The chemical problem at this site on a Phnomibacter copper chaperone is that its helices and neighboring loops mix acidic, basic and neutral polar side chains with hydrophobic ones. A binder has to cover nonpolar surface while compensating any polar group it takes away from water. Here the binder is a nanobody, numbered sequentially along its chain rather than by an antibody scheme. All structures and binding outcomes below are computational estimates, and none has been measured.

Target: MKVLYSFLVLLLMTTAAQAQQPKQQRAEIKVPQATCEPCKQIIEQMAPKYVDGLIKINVIFKRGVVQVTWYPDRTNLEEIKTAIANAGFDADDVTANPDTYKKLPACCKKPEATPSPK

Starting nanobody and first baseline: DVQLVESGGGVVQPGGSLRLSCVASGYTVSTVVNGWYRQAPGKEREKVAHIYFSGTTFYADSAKGRFTISRDESKNTVYLQMNSLRPEDTAAYYCRAIDFAKMADYWGQGTLVTVSS

Backbone model:
């Protein structure tokens, strides 16, 4: 009985240490260009690789949004938006880098600004 | 060929200033994410600062208020102005370029900064 109690106490202490993970923040970023699988792959591969402290990133095609989770002591939402913009995607109010935008797949580009005869 | 060459490191007394330079070739500094990282002996490499194509910046808490990242597109150079230096700033400093269009990550060779009396 003493041995089982001591083992349970040690297990609880290790579980409590894991539950004390650093504070996390979450946000949803509007990325209307993110409408096809190639867009999703570009955003989800690039942002975690180059943004320290990004925990999760998930592109939702149907809504043109990107869900992000991060450690606020290592990065912030503006850095995450800027990384998406550097990949060629408008991210909320952050305008896409025009050079990387030109290199995007066609399904990731915005409709032309001039009226299209469709 | 991409090349990043740091310079401006050296030995300086506490409270002093240094400006690090990173001269880039093979890309234009305004089209990538530029950063400065450092590694002190026995520690892991850590982010010090980033500058994005828009001019937006990020600083680690240890650098805020003392360090300034900037770029000069005409010289294709990224700078780190380091003021109010402390002994704990002693490290090898590395510049980094992240090219999202090419999915590429480039590092310089490092320049040593020593802050001691």
């Amino acid at each position: 009985m003493k041995v089982l109690y001591s083992f349970l106490v040690l297990l609880l202490m290790t579980t409590a240490a894991q539950a004390q993970q650093p504070k996390q923040q979450r946000a949803e970023i509007k990325v209307p260009q993110a409408t096809c699988e190639p867009c999703k792959q570009i955003i989800e591969q690039m942002a975690p690789k180059y943004v320290d402290g990004l925990i999760k990133i998930n592109v939702i095609f149907k809504r043109g949004v990107v869900q992000v989770t991060w450690y606020p002591d290592r990065t912030n939402l503006e850095e995450i938006k800027t990384a998406i913009a550097n990949a060629g995607f408008d991210a909320d109010d952050v305008t896409a880098n025009p050079d990387t935008y030109k290199k995007l797949p066609a399904c990731c580009k915005k409709p032309e600004a001039t009226p299209s005869p469709k | 060929d991409v090349q990043l060459v740091e310079s401006g490191g050296g030995v300086v007394q506490p409270g002093g200033s240094l400006r690090l330079s990173c001269v880039a070739s093979g890309y234009t500094v305004s089209t990538v994410v530029n950063g400065w990282y450092r590694q002190a002996p026995g520690k892991e490499r850590e982010k010090v600062a980033h500058i994005y194509f828009s001019g937006t910046t990020f600083y680690a808490d240890s650098a805020k208020g003392r360090f300034t990242i900037s770029r000069d597109e005409s010289k294709n150079t990224v700078y780190l102005q380091m003021n109010s230096l402390r002994p704990e700033d002693t490290a090898a400093y590395y510049c980094r370029a992240i090219d999202f269009a090419k999915m590429a990550d480039y590092w310089g060779q490092g320049t040593l900064v020593t802050v001691s009396s």

## Candidate 1: positions 50 and 98

The predicted effect of H to D at position 50 and I to Y at position 98 on binding is strongly detrimental. In the baseline, CDR2's H50 hydrogen-bonds to target E79, and CDR3's I98 packs against target Y50. The candidate has no reliable pose. Aspartate beside glutamate plausibly repels, and tyrosine may crowd its neighbor.

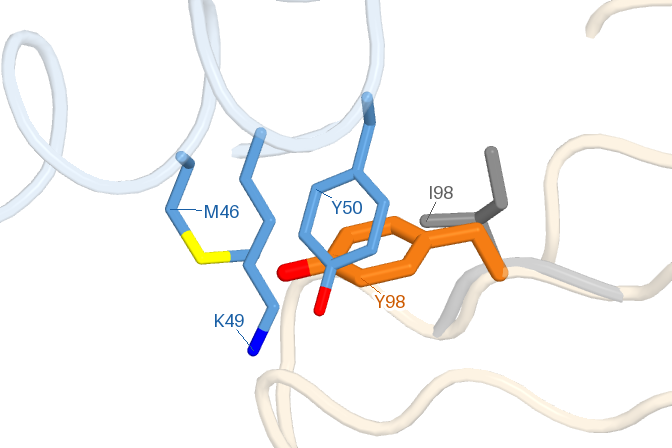
I to Y at position 98, overlaid on the baseline pose near target M46, K49 and Y50, with the old side chain gray, the new orange and the target blue. Here and below, any dashes link polar atoms that lie close in one sampled model; a bond that most other predictions lack is treated as absent in the text.

## Candidate 2: positions 53 and 96

With F to Y at position 53 and R to F at position 96, much predicted affinity is lost. CDR2's F53 rests on target N86, A96 and N97, while CDR3's R96 only grazes target K49 and Y50. The new placement is uncertain, so I can't separate adding a hydroxyl from removing a charge.

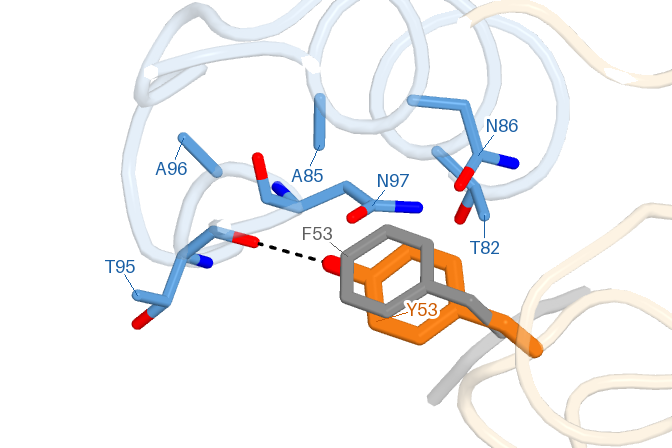
F to Y at position 53, with target N86, A96 and N97.

## Candidate 3: positions 53 and 58

Pair F to Y at position 53 with F to H at position 58, and modelled binding goes down. CDR2's F58 normally lies against target T75, N76 and E79. No dependable pose emerges, but both mutations make a packing ring more polar, which may raise the cost of burying it.

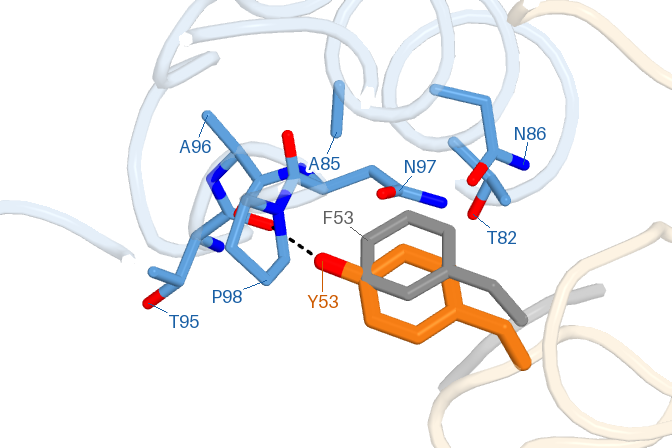
F to Y at position 53, with target T82, N86, A96 and N97.

## Candidate 4: positions 52 and 98

Carrying Y to S at position 52 and I to V at position 98, the binder is severely impaired in predicted binding. CDR2's Y52 hydrogen-bonds to target E79 and packs on E79 and T82. The new contacts are unresolved, though serine probably cannot reach as far, and valine offers target Y50 less surface.

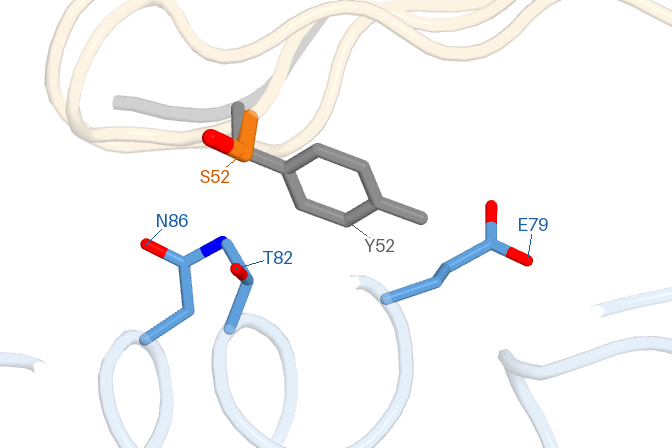
Y to S at position 52, overlaid on the baseline pose near target E79, T82 and N86.

## Candidate 5: positions 53 and 100

For F to Y at both positions 53 and 100, the model reports impaired binding. CDR3's F100 sits among target M46, Y50, A83, N86 and A87, a mostly nonpolar patch where a hydroxyl might lack a partner. The pose is unreliable, however, and the mutation at 53 could equally be responsible.

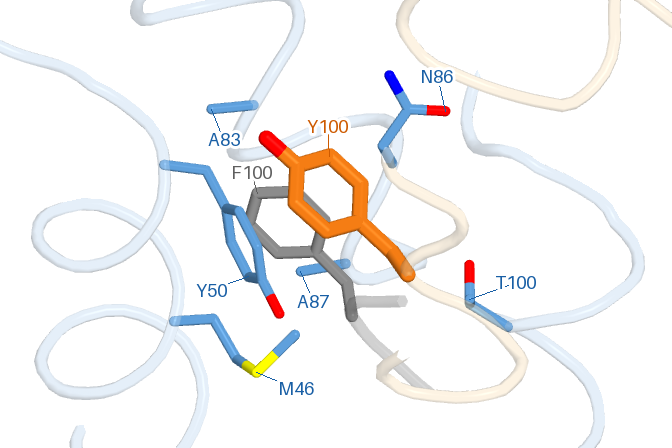
F to Y at position 100, with target M46, Y50, A83, N86 and A87.

## Candidate 6: positions 53 and 58

Following F to A at position 53 and F to Y at position 58, the complex is predicted to be far less stable. Alanine removes the ring that covers target N86, A96 and N97, and tyrosine adds a hydroxyl near target E79. Lost packing seems a reasonable explanation, with no trustworthy pose to check it against.

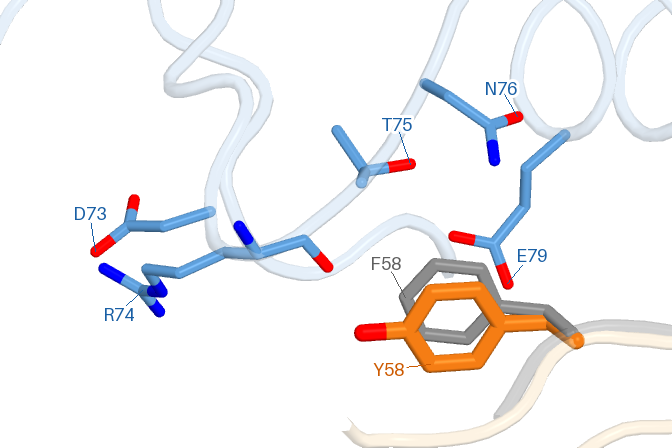
F to Y at position 58, overlaid on the baseline pose near target T75, N76 and E79.

## Candidate 7: positions 58 and 103

The computed effect of F to W at position 58 and M to S at position 103 is detrimental. CDR3's M103 packs on target M46 and hydrogen-bonds through its backbone to target Y50. Serine likely gives up that packing, and tryptophan may fit poorly at 58, but the candidate's placement is too uncertain to tell.

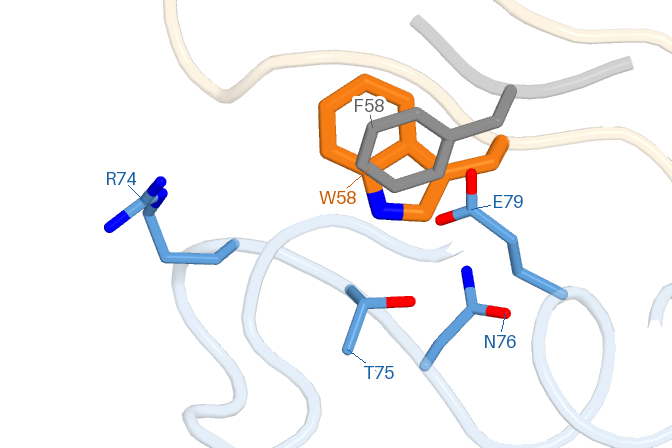
F to W at position 58, with target R74, T75, N76 and E79.

## Candidate 8: positions 58 and 100

As a result of F to K at position 58 and F to S at position 100, predicted affinity falls sharply. Two packing rings disappear, and no convincing pose remains. Whatever attraction lysine has for target E79 apparently fails to make up for them.

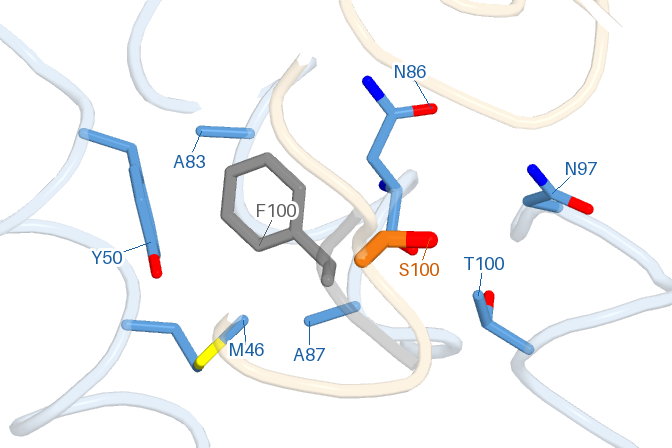
F to S at position 100, overlaid on the baseline pose near target M46, Y50 and A87.

## Candidate 9: positions 33 and 52

With V to T at position 33 and Y to F at position 52, modelled binding essentially stays put. In CDR1, T33 hydrogen-bonds to target N86 where valine only packed. F52 loses the hydrogen bond to target E79 but still packs on E79 and T82. Either that bond matters little or the new one offsets it. The starting design remains the baseline.

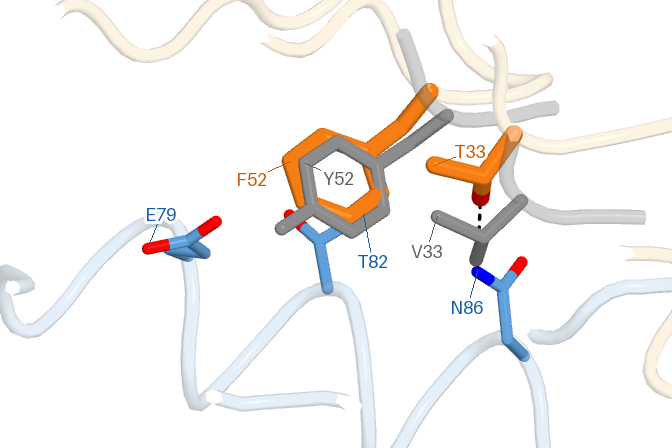
Y to F at position 52 and V to T at position 33, with target E79, T82 and N86.

## Candidate 10: positions 52 and 104

Carrying Y to S at position 52 and A to K at position 104, the binder is predicted to bind worse than the baseline. CDR3's A104 only brushes target Y50, and the new contacts can't be established. Both serine-52 candidates lose ground while the phenylalanine one holds, suggesting that the ring matters.

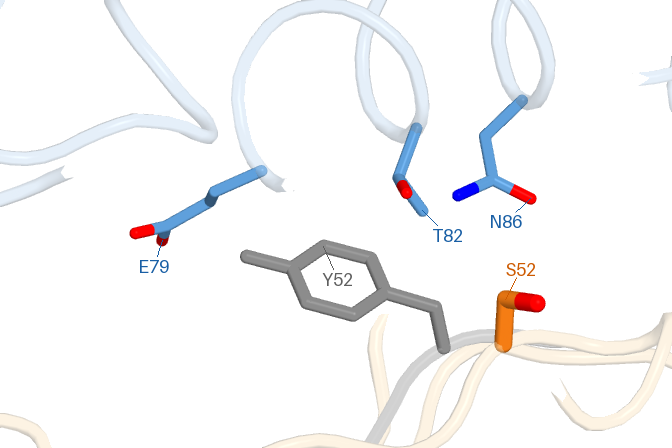
Y to S at position 52, with target E79, T82 and N86.

## Candidate 11: positions 96 and 98

The model's answer for R to W at position 96 and I to Y at position 98 is greatly impaired binding. Two bulky rings replace a glancing arginine and a compact isoleucine beside target Y50. Crowding is plausible, though without a credible pose it stays a guess.

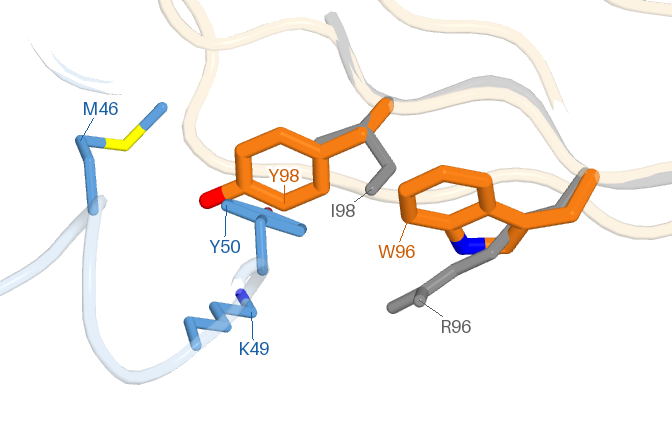
I to Y at position 98 and R to W at position 96, overlaid on the baseline pose near target M46, K49 and Y50.

## Candidate 12: positions 53 and 101

Following F to W at position 53 and A to L at position 101, the modelled complex is much more stable. W53 keeps target N86 and N97, leaves A96, and gains T82 and A85. CDR3's L101 keeps alanine's contact with target K103 and adds T100.

Nearby, binder Y52 gains target N86, and binder F58 shifts from target T75 and N76 to E78 and T82. The larger hydrophobic side chains probably cover the helical surface better, though neither can take sole credit. Both enter the baseline.

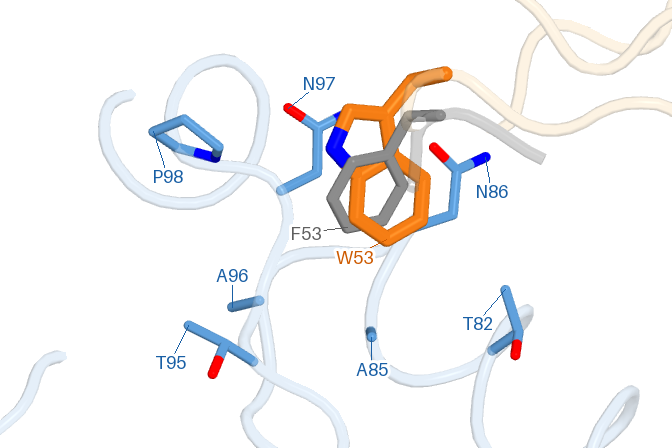
F to W at position 53, with target T82, A85, N86 and N97.

## Candidate 13: positions 52 and 58

The predicted effect of Y to T at position 52 and F to I at position 58 is heavily detrimental. Baseline Y52 hydrogen-bonds to target E79 and covers E79, T82, A83 and N86, while F58 covers target E78, E79 and T82. No reliable pose results, and short, branched side chains presumably can't replace those flat faces.

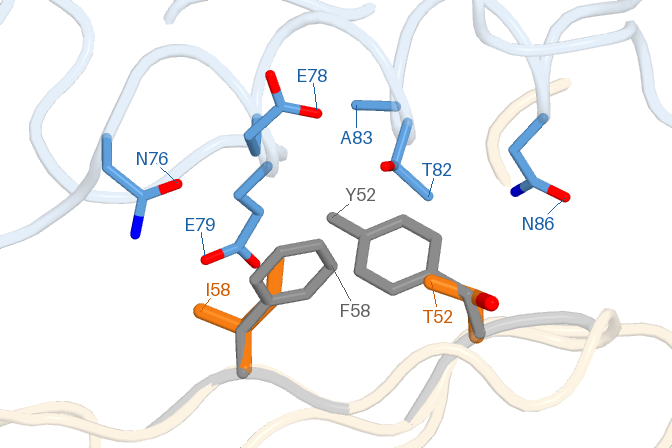
Y to T at position 52 and F to I at position 58, overlaid on the baseline pose near target E78, E79 and T82.

## Candidate 14: positions 54 and 56

As a result of S to N at position 54 and T to R at position 56, predicted affinity is gained. Neither original CDR2 residue makes steady contact. Now R56 forms a salt bridge with target E78, while N54 just grazes target T82.

The charge pair is the likelier contributor, although it isn't tested alone. The gain comes despite binder Y52 leaving target N86 and binder R96 losing a hydrogen bond to target K49's backbone. Both mutations are carried forward.

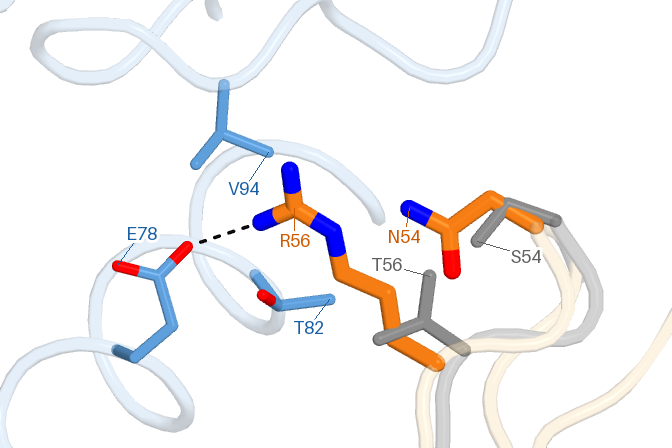
T to R at position 56 and S to N at position 54, with target E78, T82 and V94.

## Candidate 15: positions 53 and 56

With W to L at position 53 and R to T at position 56, computed binding goes down steeply. L53 packs on target N86, N97 and T100 and makes a backbone hydrogen bond to N86, but loses T82 and A85. T56 gives up the salt bridge to target E78 and only skims T82.

Binder D61 also stops packing on target D73. Added contacts from binder Y52 to target N86 and binder M103 to target Q45 apparently don't compensate. The baseline stands.

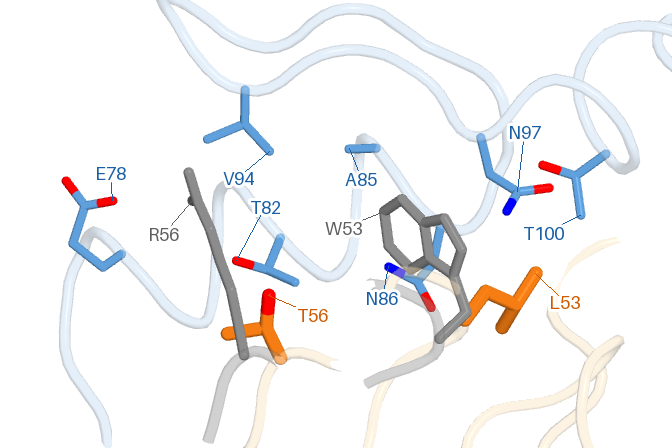
W to L at position 53 and R to T at position 56, with target E78, T82, A85 and N86.

## Candidate 16: positions 52 and 58

Carrying Y to F at position 52 and F to I at position 58, the binder is badly impaired in predicted binding. F52 loses its hydrogen bond and its packing on target E79 and A83, keeping only T82. I58 holds target E78 and E79 but loses T82, and binder D61's packing on target D73 disappears. Since F52 is tolerated in candidate 9, I suspect isoleucine, although that earlier candidate also has T33 and a different baseline.

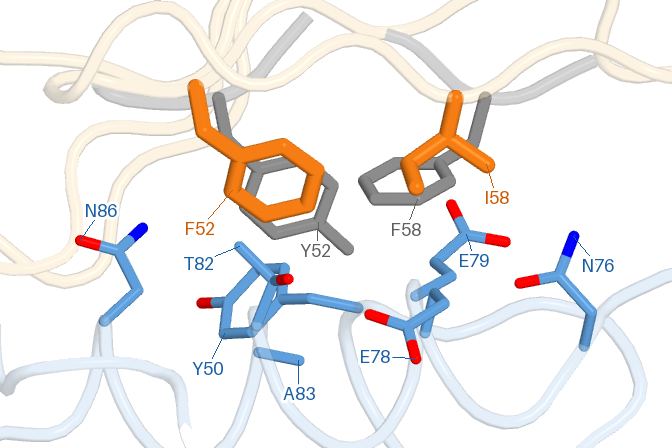
Y to F at position 52 and F to I at position 58, with target E78, E79, T82 and A83.

The best design overall is candidate 14, with W53, N54, R56 and L101. It is predicted to bind far better than the start, with a confidently modelled interface.

Final sequence: DVQLVESGGGVVQPGGSLRLSCVASGYTVSTVVNGWYRQAPGKEREKVAHIYWNGRTFYADSAKGRFTISRDESKNTVYLQMNSLRPEDTAAYYCRAIDFLKMADYWGQGTLVTVSS

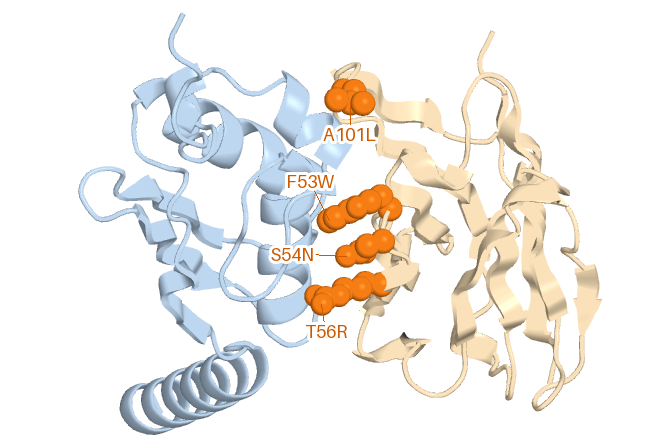
The final complex, with the target pale blue, the binder pale orange and side chains that differ from the start as orange spheres.

## What this target wants

The predictions favor aromatic coverage of the target helix running from E78 to A87, with binder Y52, W53 and F58 all meeting target T82. They also favor polar partners for its acids: binder R56 for target E78, and binder K47, H50 and Y52 for target E79. The framework contributes too, with D61 making a backbone hydrogen bond to target D73.

In CDR3, the favored side chains are hydrophobic: I98 against target Y50, F100 against target M46, Y50 and A87, L101 along target D99, T100 and K103, and M103 against target M46.

The predictions argue against an acid at binder position 50, losing the rings at 52, 53, 58 or 100, tyrosine at 53, and added aromatics at 96 or 98. Because every candidate carries paired mutations, these single-position preferences are inferences.